# A nanobody at the surface of a DUF3293 protein

The starting design was a nanobody that sat against its target, a DUF3293 domain-containing protein from Betaproteobacteria, using its CDR2 and CDR3 loops.

Target sequence: MRAQEVFGDLYQETSYRACLGKSYVDFRVSERSRDQSWFFGNRFVTSWAFISGENPKSIRLTERENEARSRMLLRYLKVINMKYLLGLGIPDSDNWPVESGFFVLNISSIEASRIGRKFRQNAILFFRVLKPVELVWLV

Starting nanobody: QLQLVESGGGLVQAGGSMRLSCAASGSIINSVMGWHRQAPGKQRELVAAILDEDTYYDDSVKGRFTISRDNTKNTVYLQMNSLKVEDTAVYYCARKDPYDRSFDTYWGQGTQVTVSS

Predicted starting complex, target first:
């Protein structure tokens, strides 16, 4: 059975939270329109990708192992000089853990997919301003 | 060098209409094109944006302003209807290229729009 068939609904049933200091914005796969004024205002953001290093290949790891993987992904983003926001994948149900990740800003789908594969992820989210949030399968 | 040249501004009575044009010296395909405005003593604010066929409008102009583009002429338009005195500002054409890590915006020179009561 392909990863898309096993985990597809999980991605659809998850809220992806971008942390903005004391506030936040939540996104969902296939979300068509959203107030995008904050992307154009002081941020000048034209795209983002949500990438997590946690639970690679959708195999649950311990919290300590996932913290280490998230720290490695953060270090990698800093080494390649990418700007980001802290983020969370928050499933609708208790059947899957909350995952830490990053909204990587102004990144292309190709480059974001390369990072996701480097961290052995089954999928990433990709967004361009004015377009729906896309689920991008890496397998 | 990419250049953006606005035209079409001027004086108009409240309730009137005006169309702004922004001609780019190169292709605007794949770029986010937009209109911003700056009233005296205020910060520049986004009015409308377009990427492909998808559009965004500030709440203050929804239903009155329409952004459109003609890729064969590399031109973006702002049709402004039901103009109000508070729409008085310098209007700037803006271009943002995708995946630009420098987060640069390319601006036109601006065109004055004055709405009289």
């Amino acid at each position: 059975m392909r990863a898309q068939e096993v985990f597809g609904d999980l991605y659809q049933e998850t809220s992806y939270r971008a942390c903005l200091g004391k506030s936040y914005v939540d996104f969902r796969v296939s979300e068509r329109s959203r107030d995008q004024s904050w992307f154009f205002g002081n941020r000048f953001v034209t795209s983002w990708a949500f990438i997590s290093g946690e639970n690679p290949k959708s195999i649950r790891l311990t919290e300590r192992e996932n913290e280490a993987r998230s720290r490695m992904l953060l270090r990698y983003l800093k080494v390649i000089n990418m700007k980001y926001l802290l983020g969370l994948g928050i499933p609708d149900s208790d059947n899957w853990p909350v995952e830490s990740g990053f909204f990587v800003l102004n990144i292309s789908s190709i480059e974001a997919s390369r990072i996701g594969r480097k961290f052995r992820q089954n999928a990433i989210l990709f967004f361009r301003v004015l377009k729906p949030v896309e689920l991008v399968w890496l397998v | 060098q990419l250049q953006l040249v606005e035209s079409g501004g001027g004086l108009v009575q409240a309730g009137g209409s005006m169309r702004l044009s922004c001609a780019a010296s190169g292709s605007i395909i794949n770029s986010v094109m937009g209109w911003h405005r700056q009233a005296p003593g205020k910060q520049r604010e986004l009015v409308a944006a377009i990427l492909d066929e998808d559009t965004y409008y500030d709440d203050s102009v929804k239903g009155r302003f329409t952004i459109s583009r003609d890729n064969t002429k590399n031109t973006v338009y702002l049709q402004m209807n039901s103009l109000k005195v508070e729409d008085t500002a310098v209007y700037y054409c803006a271009r943002k290229d995708p995946y630009d890590r420098s987060f640069d915006t390319y601006w036109g020179q601006g065109t004055q729009v004055t709405v009289s009561s």

Every structure and every effect on binding described here was computed by a predictive model, and none was measured. Residues are numbered sequentially along each chain, without an antibody numbering scheme.

In CDR2, L51 lay against target L130 and K131, while D52 and D54 formed salt bridges with that lysine. CDR3 covered more ground: K96 met target F44 and T46, Y99 lay among target S47, I107, S108, F126 and R128, and D100, R101 and F103 worked the surface around target I80 to K83 and N106. Each step made one substitution in the incumbent, the best design up to that point, and was judged against it.

## CDR3 around target F44 and V45

The first step was K96→L. The binder's lysine had rested on target F44 and T46 and donated a hydrogen bond to the F44 backbone. The substitution was predicted to diminish binding, and the model could not place the variant with confidence. Leucine offers hydrocarbon for packing, but probably missed the reach and polar tip of lysine.

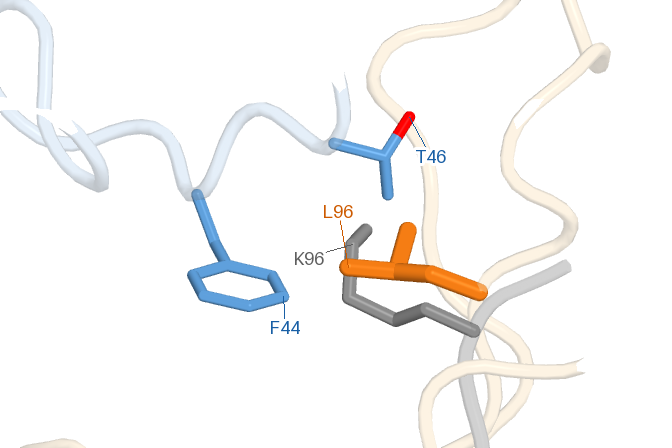
K96→L beside target F44 and T46, with the old side chain in gray, the new one in orange and target residues in blue. Dashes in these pictures mark polar contacts in a single prediction; a bond that most other predictions lack is treated as absent in the text.

F103→M replaced a binder ring that lay against target V45, K83, L105 and N106. Predicted affinity fell, and no reliable arrangement of the complex emerged. Methionine is also hydrophobic, so the result suggested that the broad, rigid shape of phenylalanine mattered too.

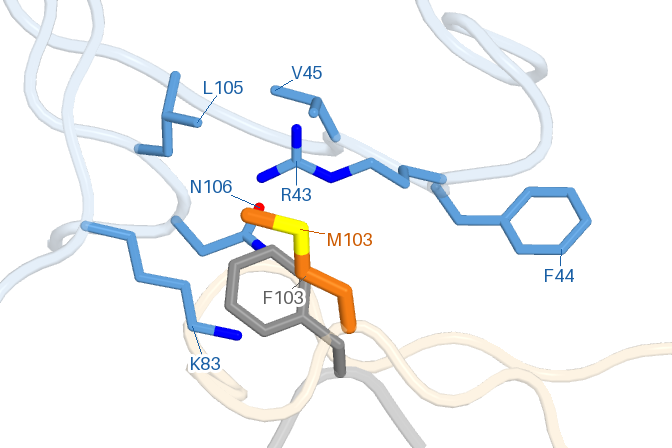
F103→M among target residues including V45, K83, L105 and N106.

## CDR2 and the target's R128 to K131 stretch

L51→T altered the binder leucine that touched target L130 and K131. This variant was predicted to bind worse than the starting design, and its position on the target was uncertain. Threonine is shorter and more polar, and likely covered less of the nonpolar surface on those two side chains.

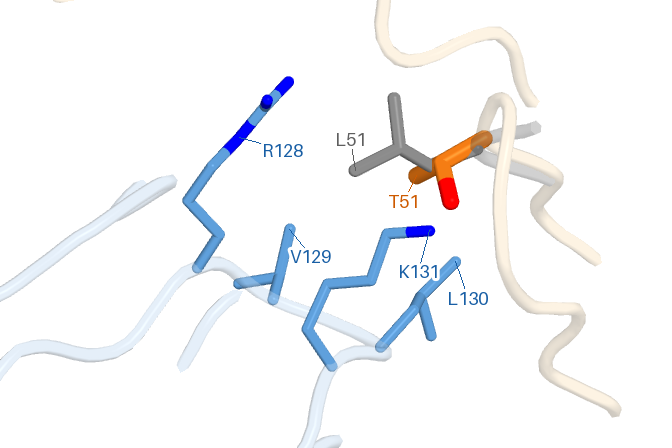
L51→T, laid onto the earlier design's pose, beside target R128, V129, L130 and K131.

Next door, D52→E lengthened an acidic binder side chain that had paired with target K131. The substitution was predicted to boost binding, and the variant became the incumbent. E52 formed salt bridges with both R128 and K131 of the target, presumably because an extra methylene let the same charge reach farther. Elsewhere, binder K96 moved its hydrogen bond from the backbone of target F44 to that of F40, and binder D54 lost contact with target L130.

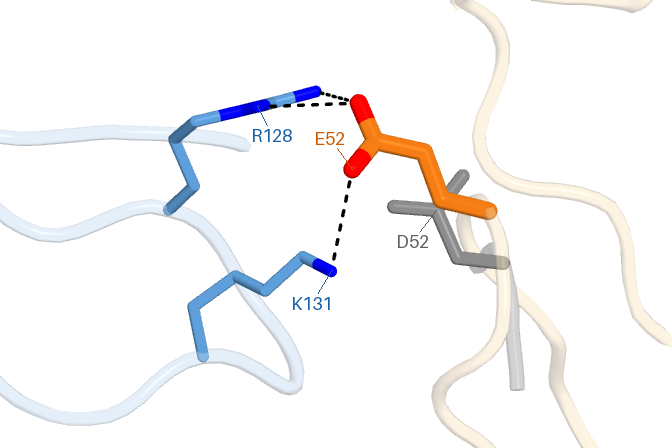
D52→E with target R128 and K131.

With E52 in place, I50→L changed a binder residue that only grazed target L130. Predicted affinity fell sharply, and the model found no dependable placement. So faint a contact did not explain the loss. The β-branched isoleucine may have helped to hold CDR2 in shape from within the nanobody.

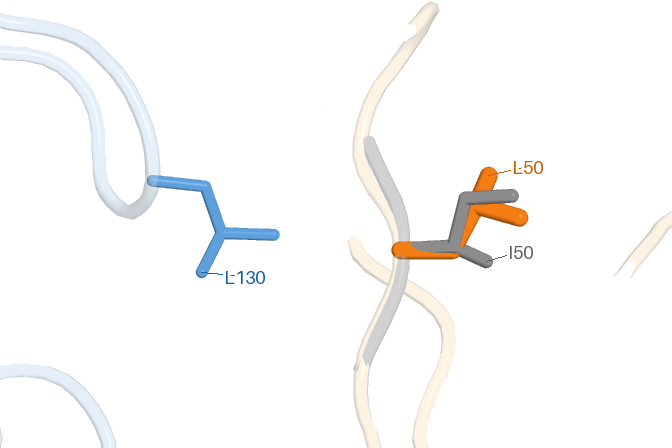
I50→L, superimposed on the earlier design's pose, near target L130.

D58→T removed a charge from a CDR2 position that had no consistent contact with the target. The variant was less likely to bind, by the model, and its docking was uncertain. The contacts offered no explanation, and D58 stayed.

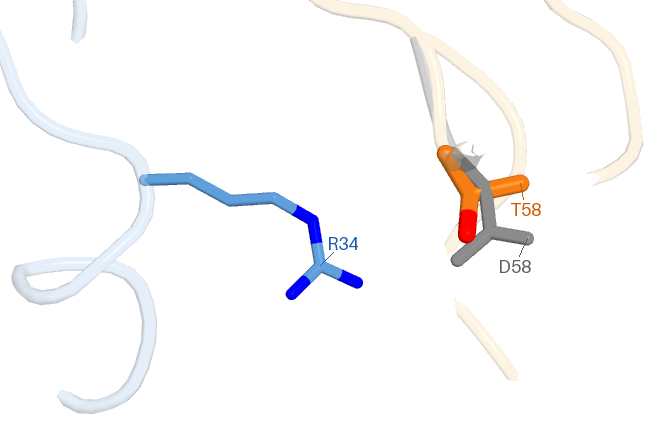
D58→T, overlaid on the earlier design's pose, with target R34.

## CDR3 from target I80 to R43

R101→W put a large aromatic ring where the binder's arginine had hydrogen-bonded to the backbone of target I80 and leaned on M82. The variant was predicted to bind far worse, with no trustworthy model of the complex. Tryptophan can donate a hydrogen bond, but its rigid ring probably could not deliver one where the flexible arginine had.

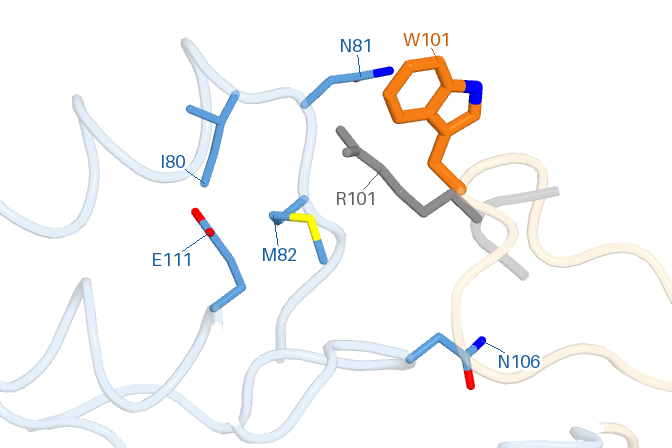
R101→W near target I80, N81, M82, N106 and E111.

R101→Y offered the same I80 and M82 site a smaller ring with a hydroxyl. This too was predicted to diminish binding greatly, and again the placement was unresolved. Both aromatics lacked arginine's positive charge and its hydrogen-bond donors on a slender stalk, a plausible common cause. The incumbent still differed from the start only by E52.

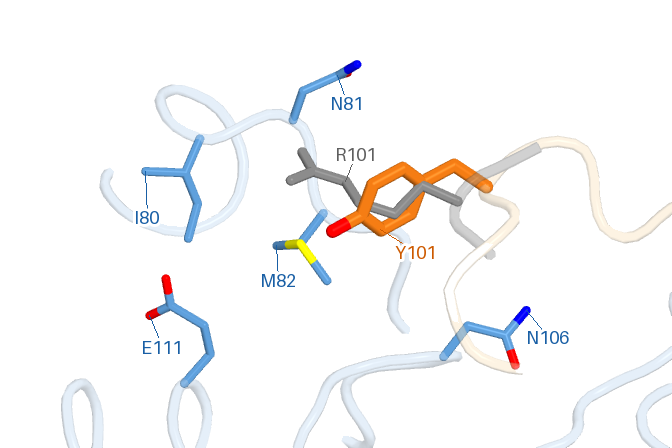
R101→Y with target I80, N81, M82, N106 and E111.

Farther along CDR3, T105→P replaced a threonine that just brushed target R43. Predicted affinity rose substantially, and P105 joined E52 in the incumbent. The proline settled against target F44, and the whole nanobody shifted on the target. Binder N30 and S102 gained backbone hydrogen bonds to target R128 and N106, respectively, and binder D54 regained target L130. In exchange, binder V32 and K96 lost their contacts with target F40, and E52 lost its bridge to target R128.

Proline stacks well on aromatic rings and restricts the backbone, so it may have both added packing and steadied the loop. With so many contacts moving, the gain could not be assigned to any one of them.

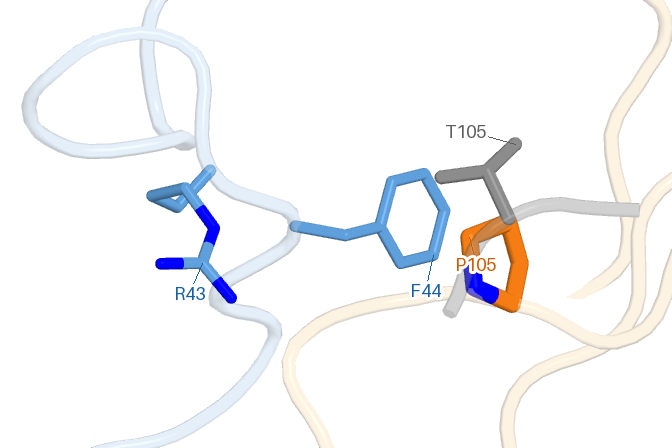
T105→P beside target R43 and F44.

## CDR2 and CDR3 contacts in the shifted pose

L51→I rearranged a binder side chain that now lay against target R128, L130 and K131. By the model, the variant was far less likely to bind, and it had no well-defined position. Isoleucine matches leucine in size and greasiness but, like the threonine tried earlier, branches next to the backbone. Together, the two results suggested that this site needed leucine's particular shape.

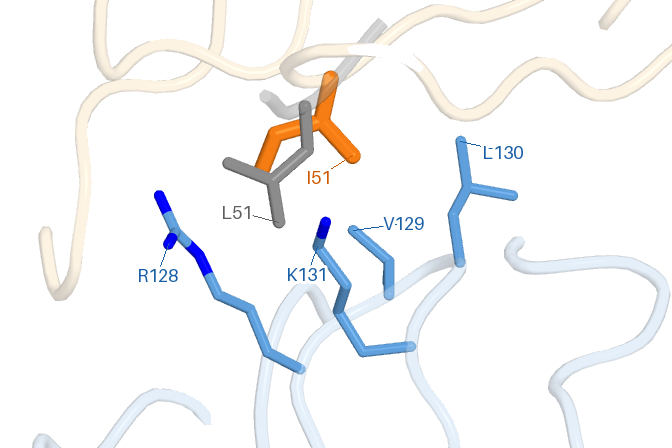
L51→I against target R128, V129, L130 and K131.

F103→M was then tried on this incumbent, where the binder's ring touched target R43, K83, L105 and N106 and its main chain hydrogen-bonded to that of target F44. The variant was again predicted to bind worse. This time its contacts could be read: methionine kept the main-chain bond and the packing on K83 and L105, but lost R43 and N106. The thinner side chain apparently filled less of the site.

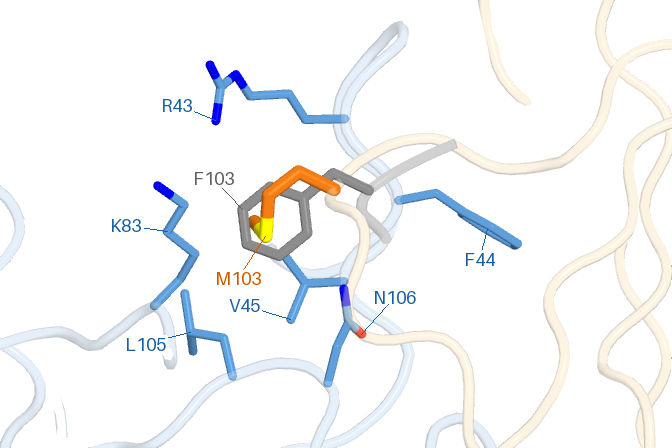
F103→M surrounded by target R43, F44, V45, K83, L105 and N106.

D54→P replaced a binder aspartate that formed salt bridges with target R32 and K131 and rested against L130 and K131. Predicted affinity dropped steeply, and the model settled on no convincing complex. Proline carries no charge to pair with either basic residue, and its ring may also have distorted the CDR2 turn.

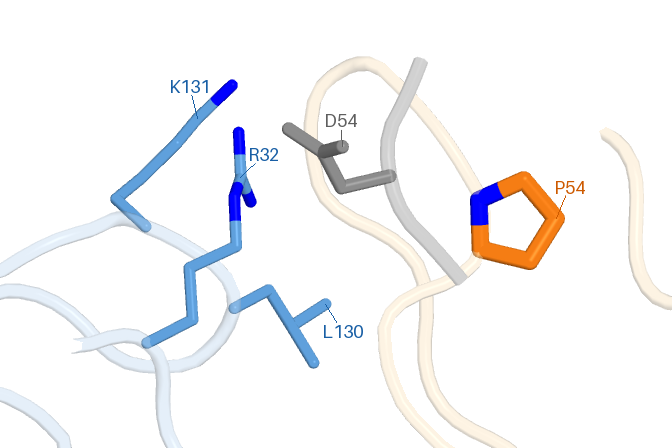
D54→P, laid onto the earlier design's pose, near target R32, L130 and K131.

R101→I returned to the binder arginine, which in this pose had a salt bridge with target E111 as well as its I80 and M82 contacts. The substitution was predicted to diminish binding severely and left the docking in doubt. An aliphatic side chain had now fared as poorly as the aromatics, supporting the inference that the site favored a long, positively charged hydrogen-bond donor.

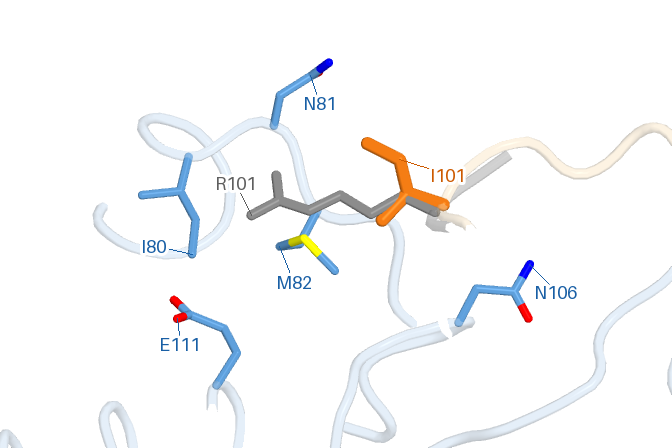
R101→I beside target I80, N81, M82, N106 and E111.

## The middle of CDR3 near target N106 to S108

P98→L exchanged a binder proline that made only glancing contact with target I107, S108 and R128. The variant was predicted to bind better and became the incumbent, carrying E52, L98 and P105. L98 lay against target T46. Binder Y99 picked up target S47, E52 recovered its bridge to target R128, and L51 traded target R128 for V129. Binder N30 lost its bond to R128, and D54 slipped off target L130. Leucine's longer reach, a freer backbone, or both may have let the loops seat more snugly.

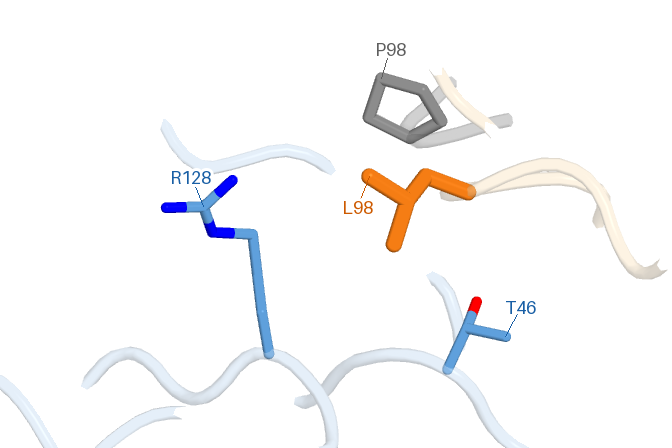
P98→L with target T46 and R128.

D100→Q changed a binder residue whose contact was a backbone hydrogen bond to target N106. Predicted affinity fell. Q100 kept that bond, but binder S102 lost its own backbone bond to N106 while R101 gained one, and binder D54 touched target L130 again. The aspartate may have been shaping the loop, since its side chain had no evident partner on the target.

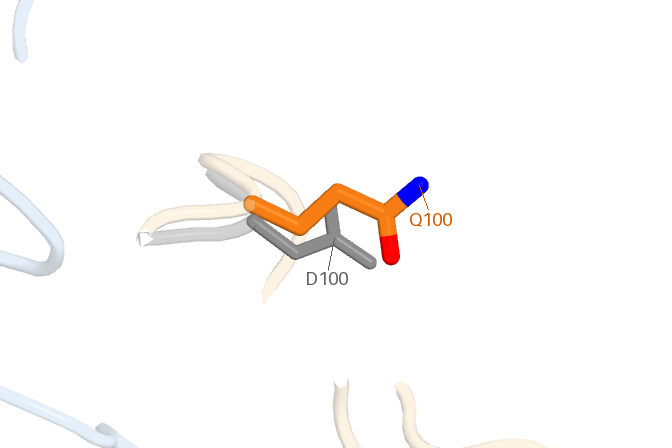
D100→Q, with no target residue close enough to be drawn.

D100→T placed a smaller neutral side chain on the same N106-bonded backbone. This variant was also less likely to bind, by the model. T100 preserved the bond, and once more the one from binder S102 disappeared. That shared loss suggested that aspartate helped to align the neighboring backbone, and D100 was retained.

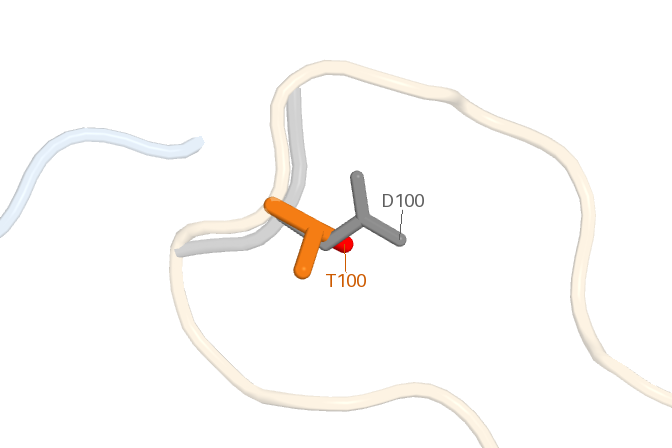
D100→T, shown without target residues because none lay near enough.

## CDR2 beside target R32 and Q36

D54→Q put a neutral amide in place of the binder carboxylate that bridged target R32 and K131. The substitution was predicted to diminish binding. Q54 rested on target L130 but made neither salt bridge. Binder L51 exchanged target K131 for R128, V32 lost target V129, and Y99 gained target N106. As with proline at this position, the missing negative charge was a likely cause.

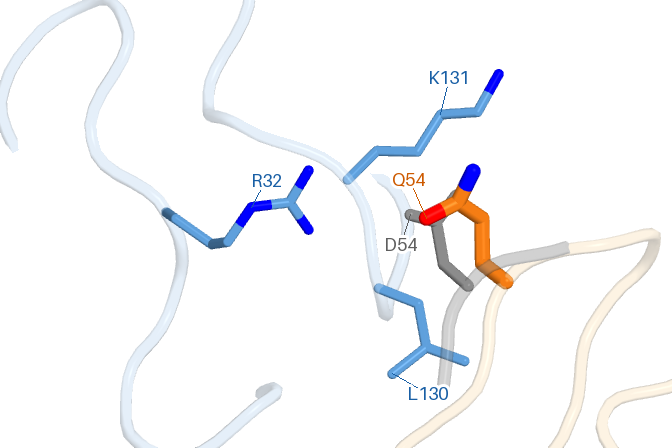
D54→Q near target R32, L130 and K131.

Y56→F removed the hydroxyl from a binder tyrosine lying against target Q36. Predicted affinity was essentially unchanged, and the incumbent kept its tyrosine. F56 made the same contact, which suggested that the ring did the work and the hydroxyl added little.

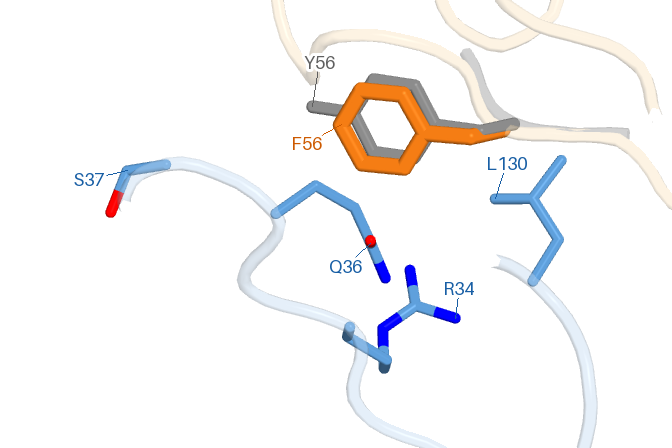
Y56→F among target R34, Q36, S37 and L130.

## The interface as a whole

The best design combined D52→E, P98→L and T105→P. It was predicted to bind far better than the start, and its interface was modelled with confidence.

Final nanobody: QLQLVESGGGLVQAGGSMRLSCAASGSIINSVMGWHRQAPGKQRELVAAILEEDTYYDDSVKGRFTISRDNTKNTVYLQMNSLKVEDTAVYYCARKDLYDRSFDPYWGQGTQVTVSS

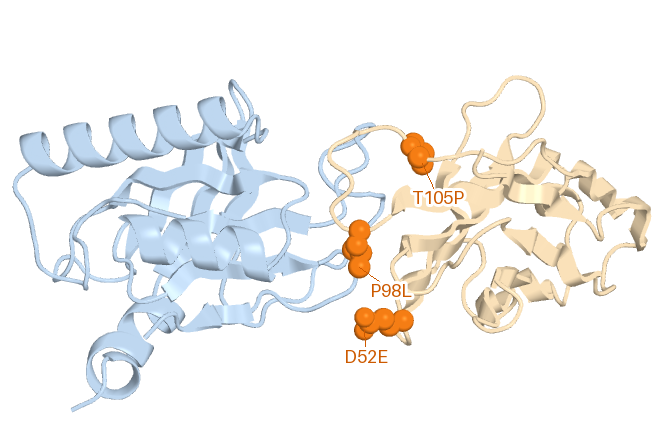
The whole final complex, with the target in pale blue, the binder in pale orange and the side chains that differ from the start as orange spheres.

On the CDR2 side, the predictions favored acids facing the target's basic patch: glutamate at binder position 52 for target R128 and K131, and aspartate at 54 for target R32 and K131. Beside them, they favored leucine at 51 against target V129 and K131, and accepted either tyrosine or phenylalanine at 56.

In CDR3, they favored arginine at 101 for the backbone of target I80 and N81, phenylalanine at 103 for the surface around target V45, K83 and L105, and lysine at 96 over target F44 and T46. Leucine at 98 and proline at 105 added nonpolar cover to T46 and F44, respectively. Binder Y99 made broad contact, and framework H36 and W107 also met target F44, although none of these three was varied.

The predictions argued against neutralizing K96, D54 or R101, introducing β-branching at 51, or swapping the ring at 103 for methionine. They also favored keeping binder I50, D58 and D100, whose side chains had little or no direct contact with the target, yet whose replacement lowered predicted affinity.